# Working through a minibinder for a chromosome region maintenance protein, mutation by mutation

The target is a putative chromosome region maintenance protein from Ecdysozoa, possibly just one domain of it.

Target: MADQATKLLDFSEKLDINLLDNIVTCMYSGSGEQQKLAQEILTHLKEHPEAWTRVDTILEYSNNLQTKYFALQILEQVIKTRWKVLPRNQCDDKRFFNKKYIVA

Starting binder: MSEKKPKKFIKIIRYAIKKIYKIIKKSSPDNRKILRKFFRKYKKFLPAIRDDRPDEAPKYLKKMMKLVKRLIK

Folding the sequences together gives this model.
């Protein structure tokens, strides 16, 4: 689980939806140490400054309502805390604005 | 004046809410009243995001999320 948590928090790689669904399920239905670890992983993911870039992938490919709700928590977090700075480092790049296609 | 939200961010938000709306709709026929409340908040949330009203937008999103949370218990 700890090694898989590192994968989820690595925004240079493709999001592993099945891994995310498993961790979310563990938070809701698990117990003990595994549940606490899952909650900690999801808290770190939710607070990550790039987490909002994952939201469309989560909503498109997860079939788990609990995971889709987690995607809404990501949106809430970013709107409440980072609205004015998001995505400022990439927004000043003209390729990011008004591009027909933007590759993450 | 130069504080523009990127079109991609607003597009992701719209997509996210639309997907959740469809999920609520599919989850049970009894969710129609929750769905109506959700849609009413969404209609206020989207302009608040587009018009850069940061004190209003989180308020409406929080209300929408509260409705969704009732469905996953």
């Amino acid at each position: 689980m700890a090694d898989q948590a590192t994968k989820l928090l690595d925004f240079s790689e493709k999001l592993d939806i099945n891994l995310l669904d498993n961790i979310v399920t563990c938070m809701y239905s698990g117990s003990g140490e595994q549940q606490k670890l899952a909650q900690e992983i999801l808290t770190h993911l939710k607070e990550h400054p790039e987490a909002w870039t994952r939201v469309d992938t989560i909503l498109e490919y997860s079939n788990n309502l609990q995971t889709k709700y987690f995607a809404l928590q990501i949106l809430e977090q970013v709107i409440k805390t980072r609205w004015k700075v998001l995505p400022r480092n990439q927004c000043d790049d003209k390729r990011f604005f008004n591009k027909k296609y933007i590759v993450a | 004046m130069s504080e523009k939200k990127p079109k991609k961010f607003i597009k992701i938000i719209r997509y996210a809410i639309k997907k959740i709306y469809k999920i609520i709709k599919k989850s049970s026929p009894d969710n129609r009243k929750i769905l109506r409340k959700f849609f009413r908040k969404y209609k206020k949330f989207l302009p608040a995001i587009r018009d850069d009203r940061p004190d209003e937008a989180p308020k409406y999103l929080k209300k929408m999320m509260k409705l969704v949370k009732r469905l996953i218990k």

Every structure and every binding outcome below was computed; nothing here was measured in a lab.

## Helix 1 and the W52, L75 and I79 surface

Round 1 tried F9L + I13T, both in the binder's helix 1. The model suggested that the pair left affinity for the target about where it was, so the start remained the best design so far. F9 had lain against target W52, V78, I79 and W83, and L9 kept all of these but I79. I13 had only brushed L75 and I79, while T13 rested on L75. Leucine is still greasy, which may be why so little changed.

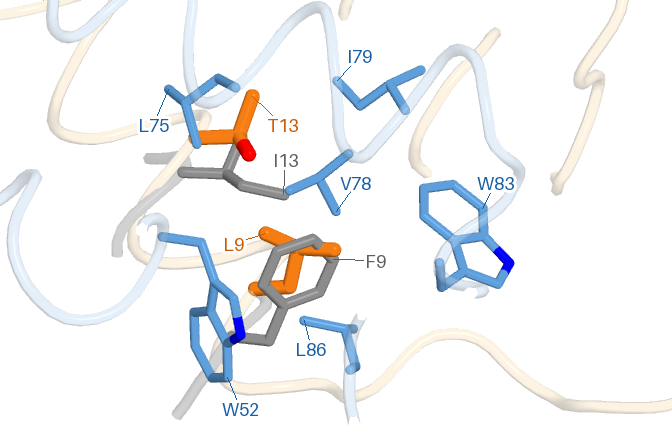
F9L with target residues W52, L75, V78, I79, W83 and L86; the old side chain is gray, the new one orange and the target blue. In every panel, a dashed line is a polar contact in that particular model; the discussion ignores those that don't recur across predictions.

Round 2 examined K5E + I13R, on the loop before helix 1 and in the helix itself. Predicted binding to the target was strongly diminished, and the best design stayed put. K5 had made only light contact with target W83, K84 and L86, and I13 only light contact with L75 and I79. With both mutations in, the model no longer settled on a trustworthy pose. A long, charged arginine facing greasy L75 and I79 is a plausible cause, but K5E was never tested alone.

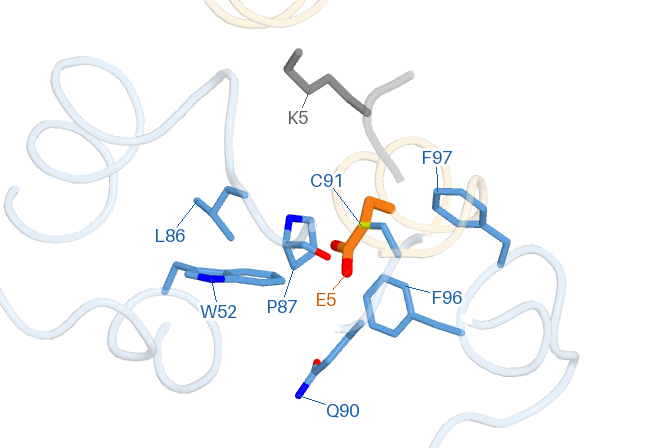
K5E laid onto the earlier design's pose, with target residues W52, L86, P87, Q90, C91, F96 and F97.

Round 3 paired I13M in helix 1 with L61I in helix 3. Bottom line on I13M + L61I: poorer predicted binding, so neither was kept. L61 had been packed against target L75 and E76, with I13 lightly touching L75 and I79 nearby. The variant gave no dependable pose to compare. Both swaps exchange one greasy side chain for another, and the contacts don't explain the loss.

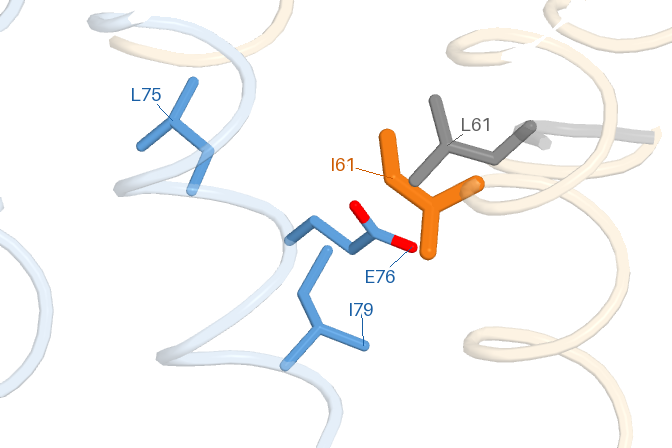
L61I with target residues L75, E76 and I79.

Round 4 tried I12V + K19G, both in helix 1. Our model suggested that the pair did not noticeably affect recognition of the target, and the best design was unchanged. I12 had covered target W52 and V55; the shorter V12 sat on V55 and D56 instead. K19 had lain on L59, and G19, with no side chain, barely reached L59 and K68. The pose shifted, and V68 and L71 in helix 3 both picked up target L65, which may have offset the losses.

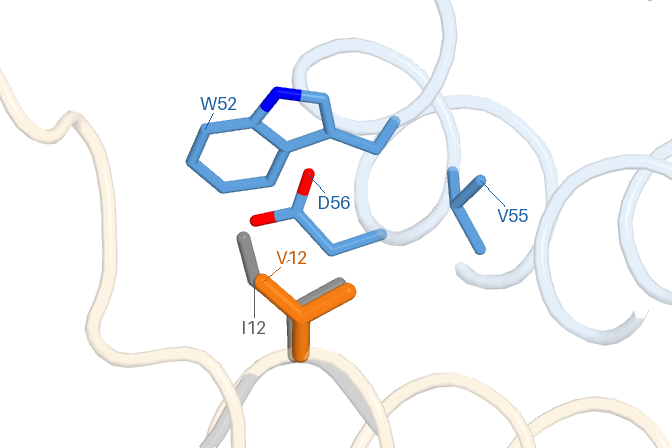
I12V, with the old binder laid onto the new pose and target residues W52, V55 and D56.

## The I79 and W83 patch, and the C-terminal tail

Round 5 tried I49F in helix 2 with I72M in the C-terminal tail. Under I49F + I72M, predicted affinity for the target went down sharply, and both were dropped. I49 had been wedged against target I79 and W83, while I72 touched Y28, L65, Q66 and Y69. No reliable pose came back. Phenylalanine is bulkier than isoleucine and may not fit beside I79 and W83, though the pair can't be separated.

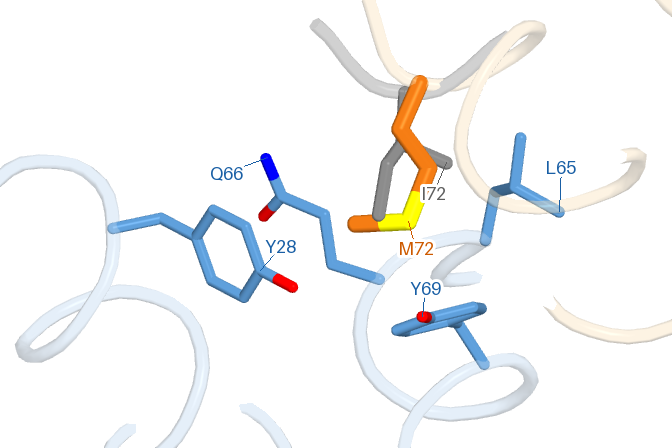
I72M laid onto the earlier design's pose, with target residues Y28, L65, Q66 and Y69.

Round 6 put two arginines in helix 1, F9R + Y15R. The model suggested that they left affinity for the target roughly where it was, so the best design stood. R9 kept only W83 out of F9's four target contacts. Y15 had rested on D56 and E60, and R15 formed a salt bridge with D56. Elsewhere, I12 came off W52 and D52 lost its hydrogen bond to W83. The new charge pairing may have paid for the lost greasy contact.

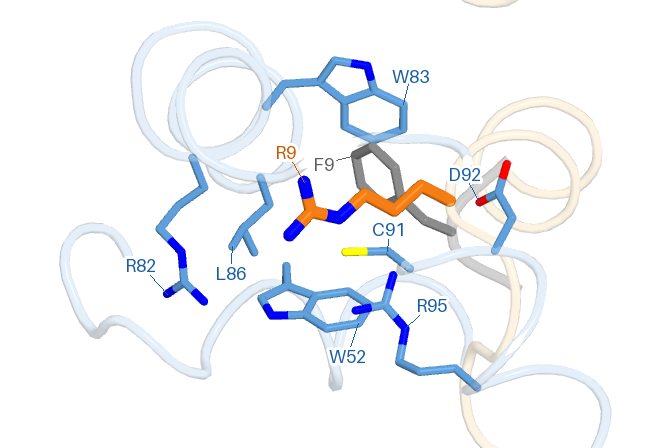
F9R with target residues W52, R82, W83, L86, C91, D92 and R95.

Round 7 examined I12N in helix 1 with F45Y in helix 2. Predicted binding to the target was greatly diminished, and neither mutation was carried forward. I12 had covered target W52 and V55, and F45 had sat on I79. The variant's pose couldn't be trusted. Both mutations brought polar groups to greasy contacts with no evident partner in return, a possible cost that can't be pinned on either one.

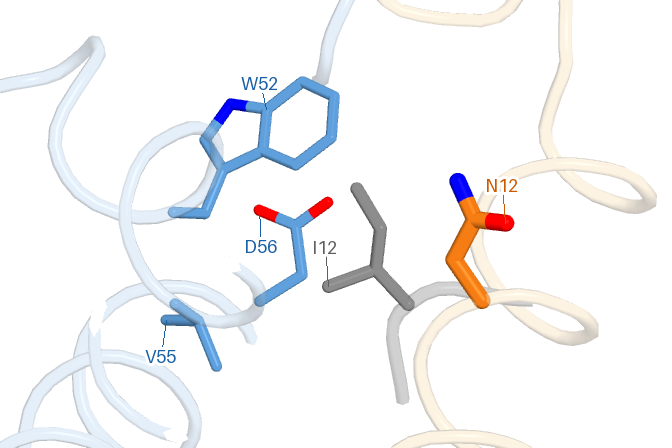
I12N laid onto the earlier design's pose, with target residues W52, V55 and D56.

## Helix 1 beside D56, E60 and N63

Round 8 tried I12R + I23Y, both in helix 1. Bottom line on I12R + I23Y: improved predicted binding, making this the best design so far. I12 had been on target W52 and V55; R12 formed a salt bridge with D56. I23 had touched only K68, whereas Y23 kept K68 and added contact with N63, including a hydrogen bond to its backbone. F9, Y15 and I20 each lost a contact as the pose shifted. Opposite charges at R12 and D56 probably helped, but the two mutations were never scored apart.

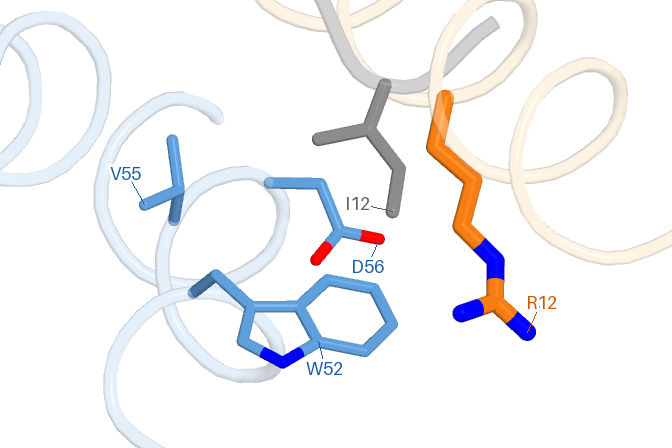
I12R with target residues W52, V55 and D56.

Round 9 added K19A in helix 1 and S28F in the loop after it. Our model suggested that the pair enhanced recognition of the target, and both were kept. K19 had rested on target E60, and A19 did little more than graze L59 and E60. S28 had made no steady contact; F28 packed against L65. The pose moved, with F9 regaining V78 and I20 regaining L72. A greasy ring on greasy L65 is the likeliest gain, though K19A came along with it.

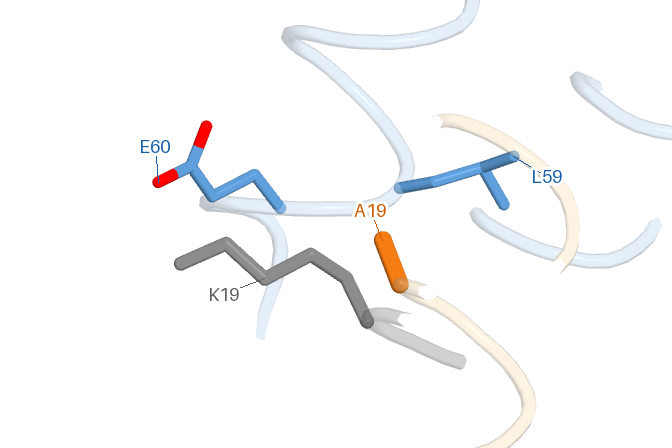
K19A, with the old binder laid onto the new pose and target residues L59 and E60.

## Helix 3 and the tail against L65 and Y69

Round 10 tried D51E at the end of helix 2 and V68I in helix 3. Under D51E + V68I, predicted affinity for the target held steady, and the best design stayed as it was. Residue 51 had no steady target contact before or after. I68 touched target L65 and Y69, just as V68 had. Such similar side chains gave little reason to expect a change, although the pose shifted and D52 lost its hydrogen bond to W83.

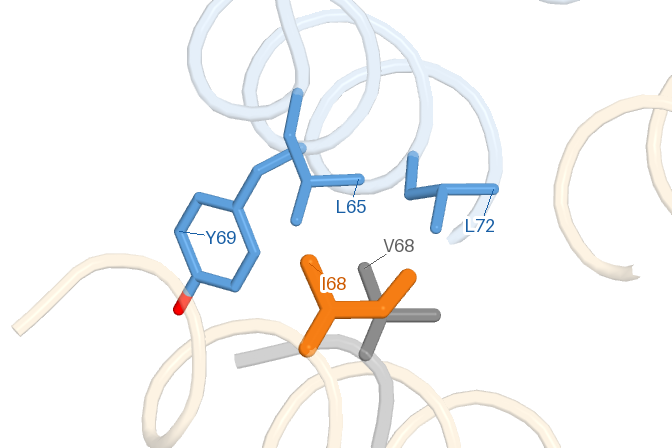
V68I with target residues L65, Y69 and L72.

Round 11 tried K7A in helix 1 and K69T in helix 3. The model suggested that they left affinity for the target about where it was, so neither was adopted. K7 made no steady target contact, and neither did A7. K69 had lain on target Y69, and the shorter T69 still did. With those contacts intact, a flat result seems reasonable.

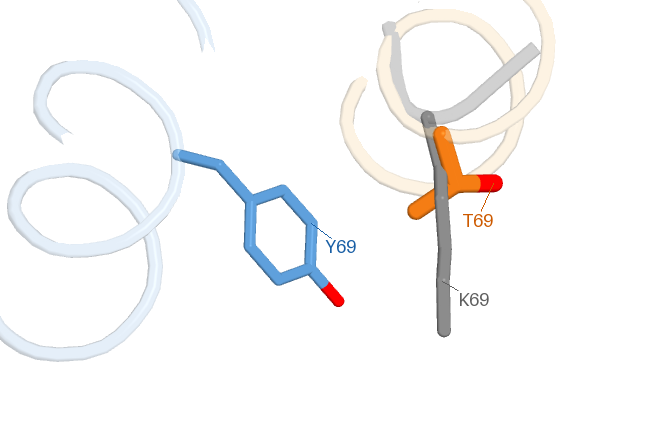
K69T with target residue Y69.

Round 12 examined Y15Q in helix 1 with I72T in the tail. Predicted binding to the target was essentially unaffected, and the best design stood. Y15 had touched D56 and hydrogen-bonded to E60, while Q15 held no steady contact. I72 had covered target L65, Q66 and Y69; T72 kept the first two. Losing this much contact at no predicted cost suggests that neither original side chain was critical here.

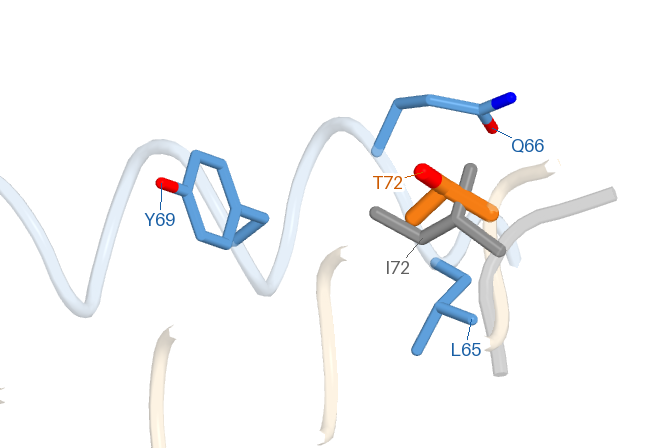
I72T with target residues L65, Q66 and Y69.

Round 13 paired I20W in helix 1 with V68L in helix 3. Bottom line on I20W + V68L: poorer predicted binding, so both were left out. W20 kept I20's contacts with target L59, K68 and L72 and even added L65, and L68 stayed on L65 and Y69. But the pose shifted, F9 lost V78 and Y15 lost its hydrogen bond to E60. Tryptophan's bulk may have forced that shift.

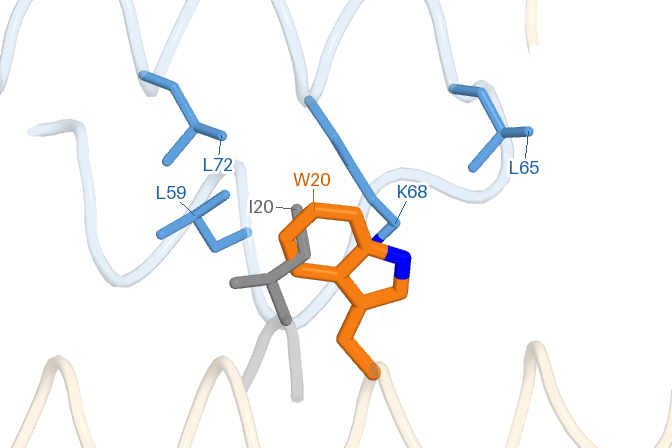
I20W with target residues L59, L65, K68 and L72.

## D56, Y69 and E76

Round 14 tried R12K in helix 1 with V68P in helix 3. Our model suggested that the pair badly hindered recognition of the target, and it was rejected. R12 had rested on target W52 and T53, hydrogen-bonded to T53's backbone and salt-bridged D56. V68 had covered L65 and Y69. No convincing pose remained. Lysine keeps the positive charge, so proline, which tends to break helices, is the likelier culprit, though that wasn't isolated.

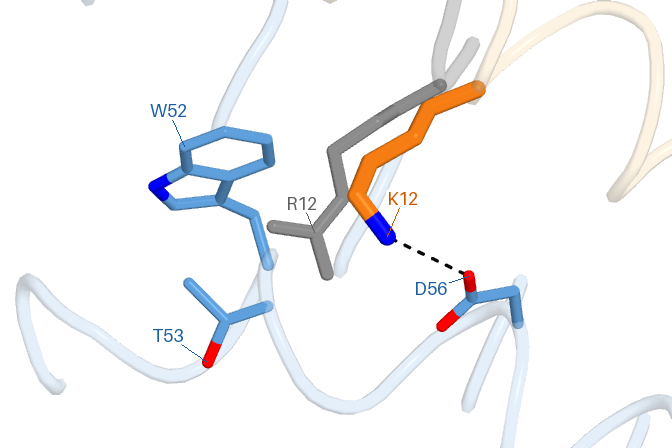
R12K with target residues W52, T53 and D56.

Round 15 tried Y23R in helix 1 with M65A in helix 3. Under Y23R + M65A, predicted affinity for the target went down, and the best design didn't change. R23 kept the hydrogen bond to N63's backbone and the contact with L65, but lost K68. M65 had spanned target Y69, L72, Q73 and E76, and A65 reached only the first two. The much smaller alanine may explain part of the drop.

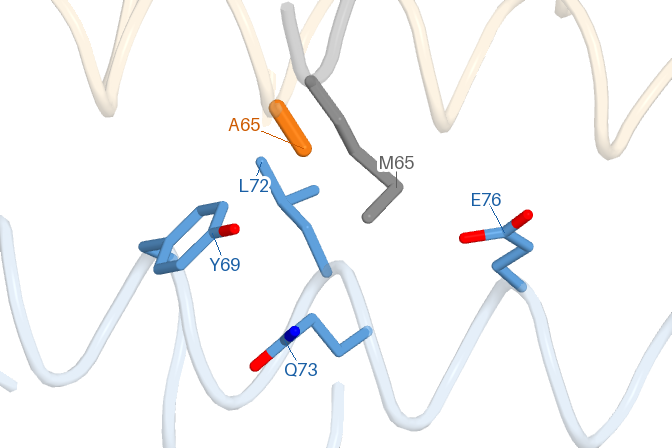
M65A with target residues Y69, L72, Q73 and E76.

Round 16 tried A16Q in helix 1 with K62Q in helix 3. The model suggested that the pair left affinity for the target higher than before, and both were kept. A16 had touched only D56; Q16 covered V55, D56 and L59 and hydrogen-bonded to D56. K62's salt bridge with target E76 gave way to a hydrogen bond and packing from Q62. Glutamine's longer, polar side chain probably helped at 16, though K62Q may have contributed.

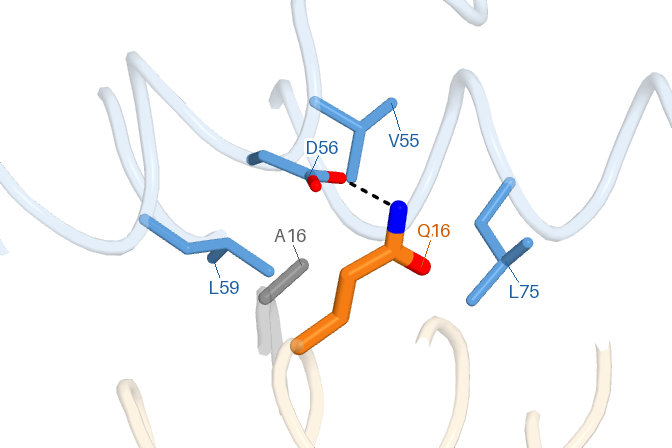
A16Q with target residues V55, D56, L59 and L75.

## The finished design

The round 16 design finished as the overall best, predicted to be far better than the start. It carries I12R, A16Q, K19A, I23Y, S28F and K62Q.

Final binder: MSEKKPKKFIKRIRYQIKAIYKYIKKSFPDNRKILRKFFRKYKKFLPAIRDDRPDEAPKYLQKMMKLVKRLIK

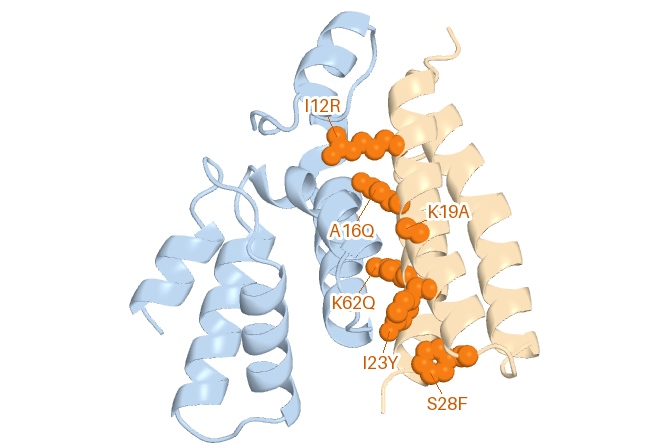
The whole final complex, with the target pale blue, the binder pale orange and the side chains that differ from the start as orange spheres.

## What this target wants from a binder

The predictions favor a helix 1 that answers the target's acidic and polar edge: arginine at 12 for D56, glutamine at 16 for D56 and its neighbors, and tyrosine at 23 for N63 and K68. Each arrived with a partner mutation, so the credit is shared.

Around that edge, they favor greasy side chains of the right size. Phenylalanine at 28 meets L65, methionine at 65 spans Y69 to E76, and isoleucine at 20 lies on L59 and L72. F45 and I49 cover I79, with I49 also reaching W83. Leucine at 61 sits on L75 and E76. Pairs that altered 20, 45, 49, 61 or 65 all scored worse, though none pins the loss on one residue.

Positions 7, 9, 15, 19, 51, 69 and 72 look more forgiving, since some changes there cost nothing in the model. At 68, isoleucine was as good as valine.

What to avoid, with the same caution about paired mutations: arginine at 13 facing L75 and I79, extra bulk at 20 or 49, a shortened side chain at 65, and proline at 68.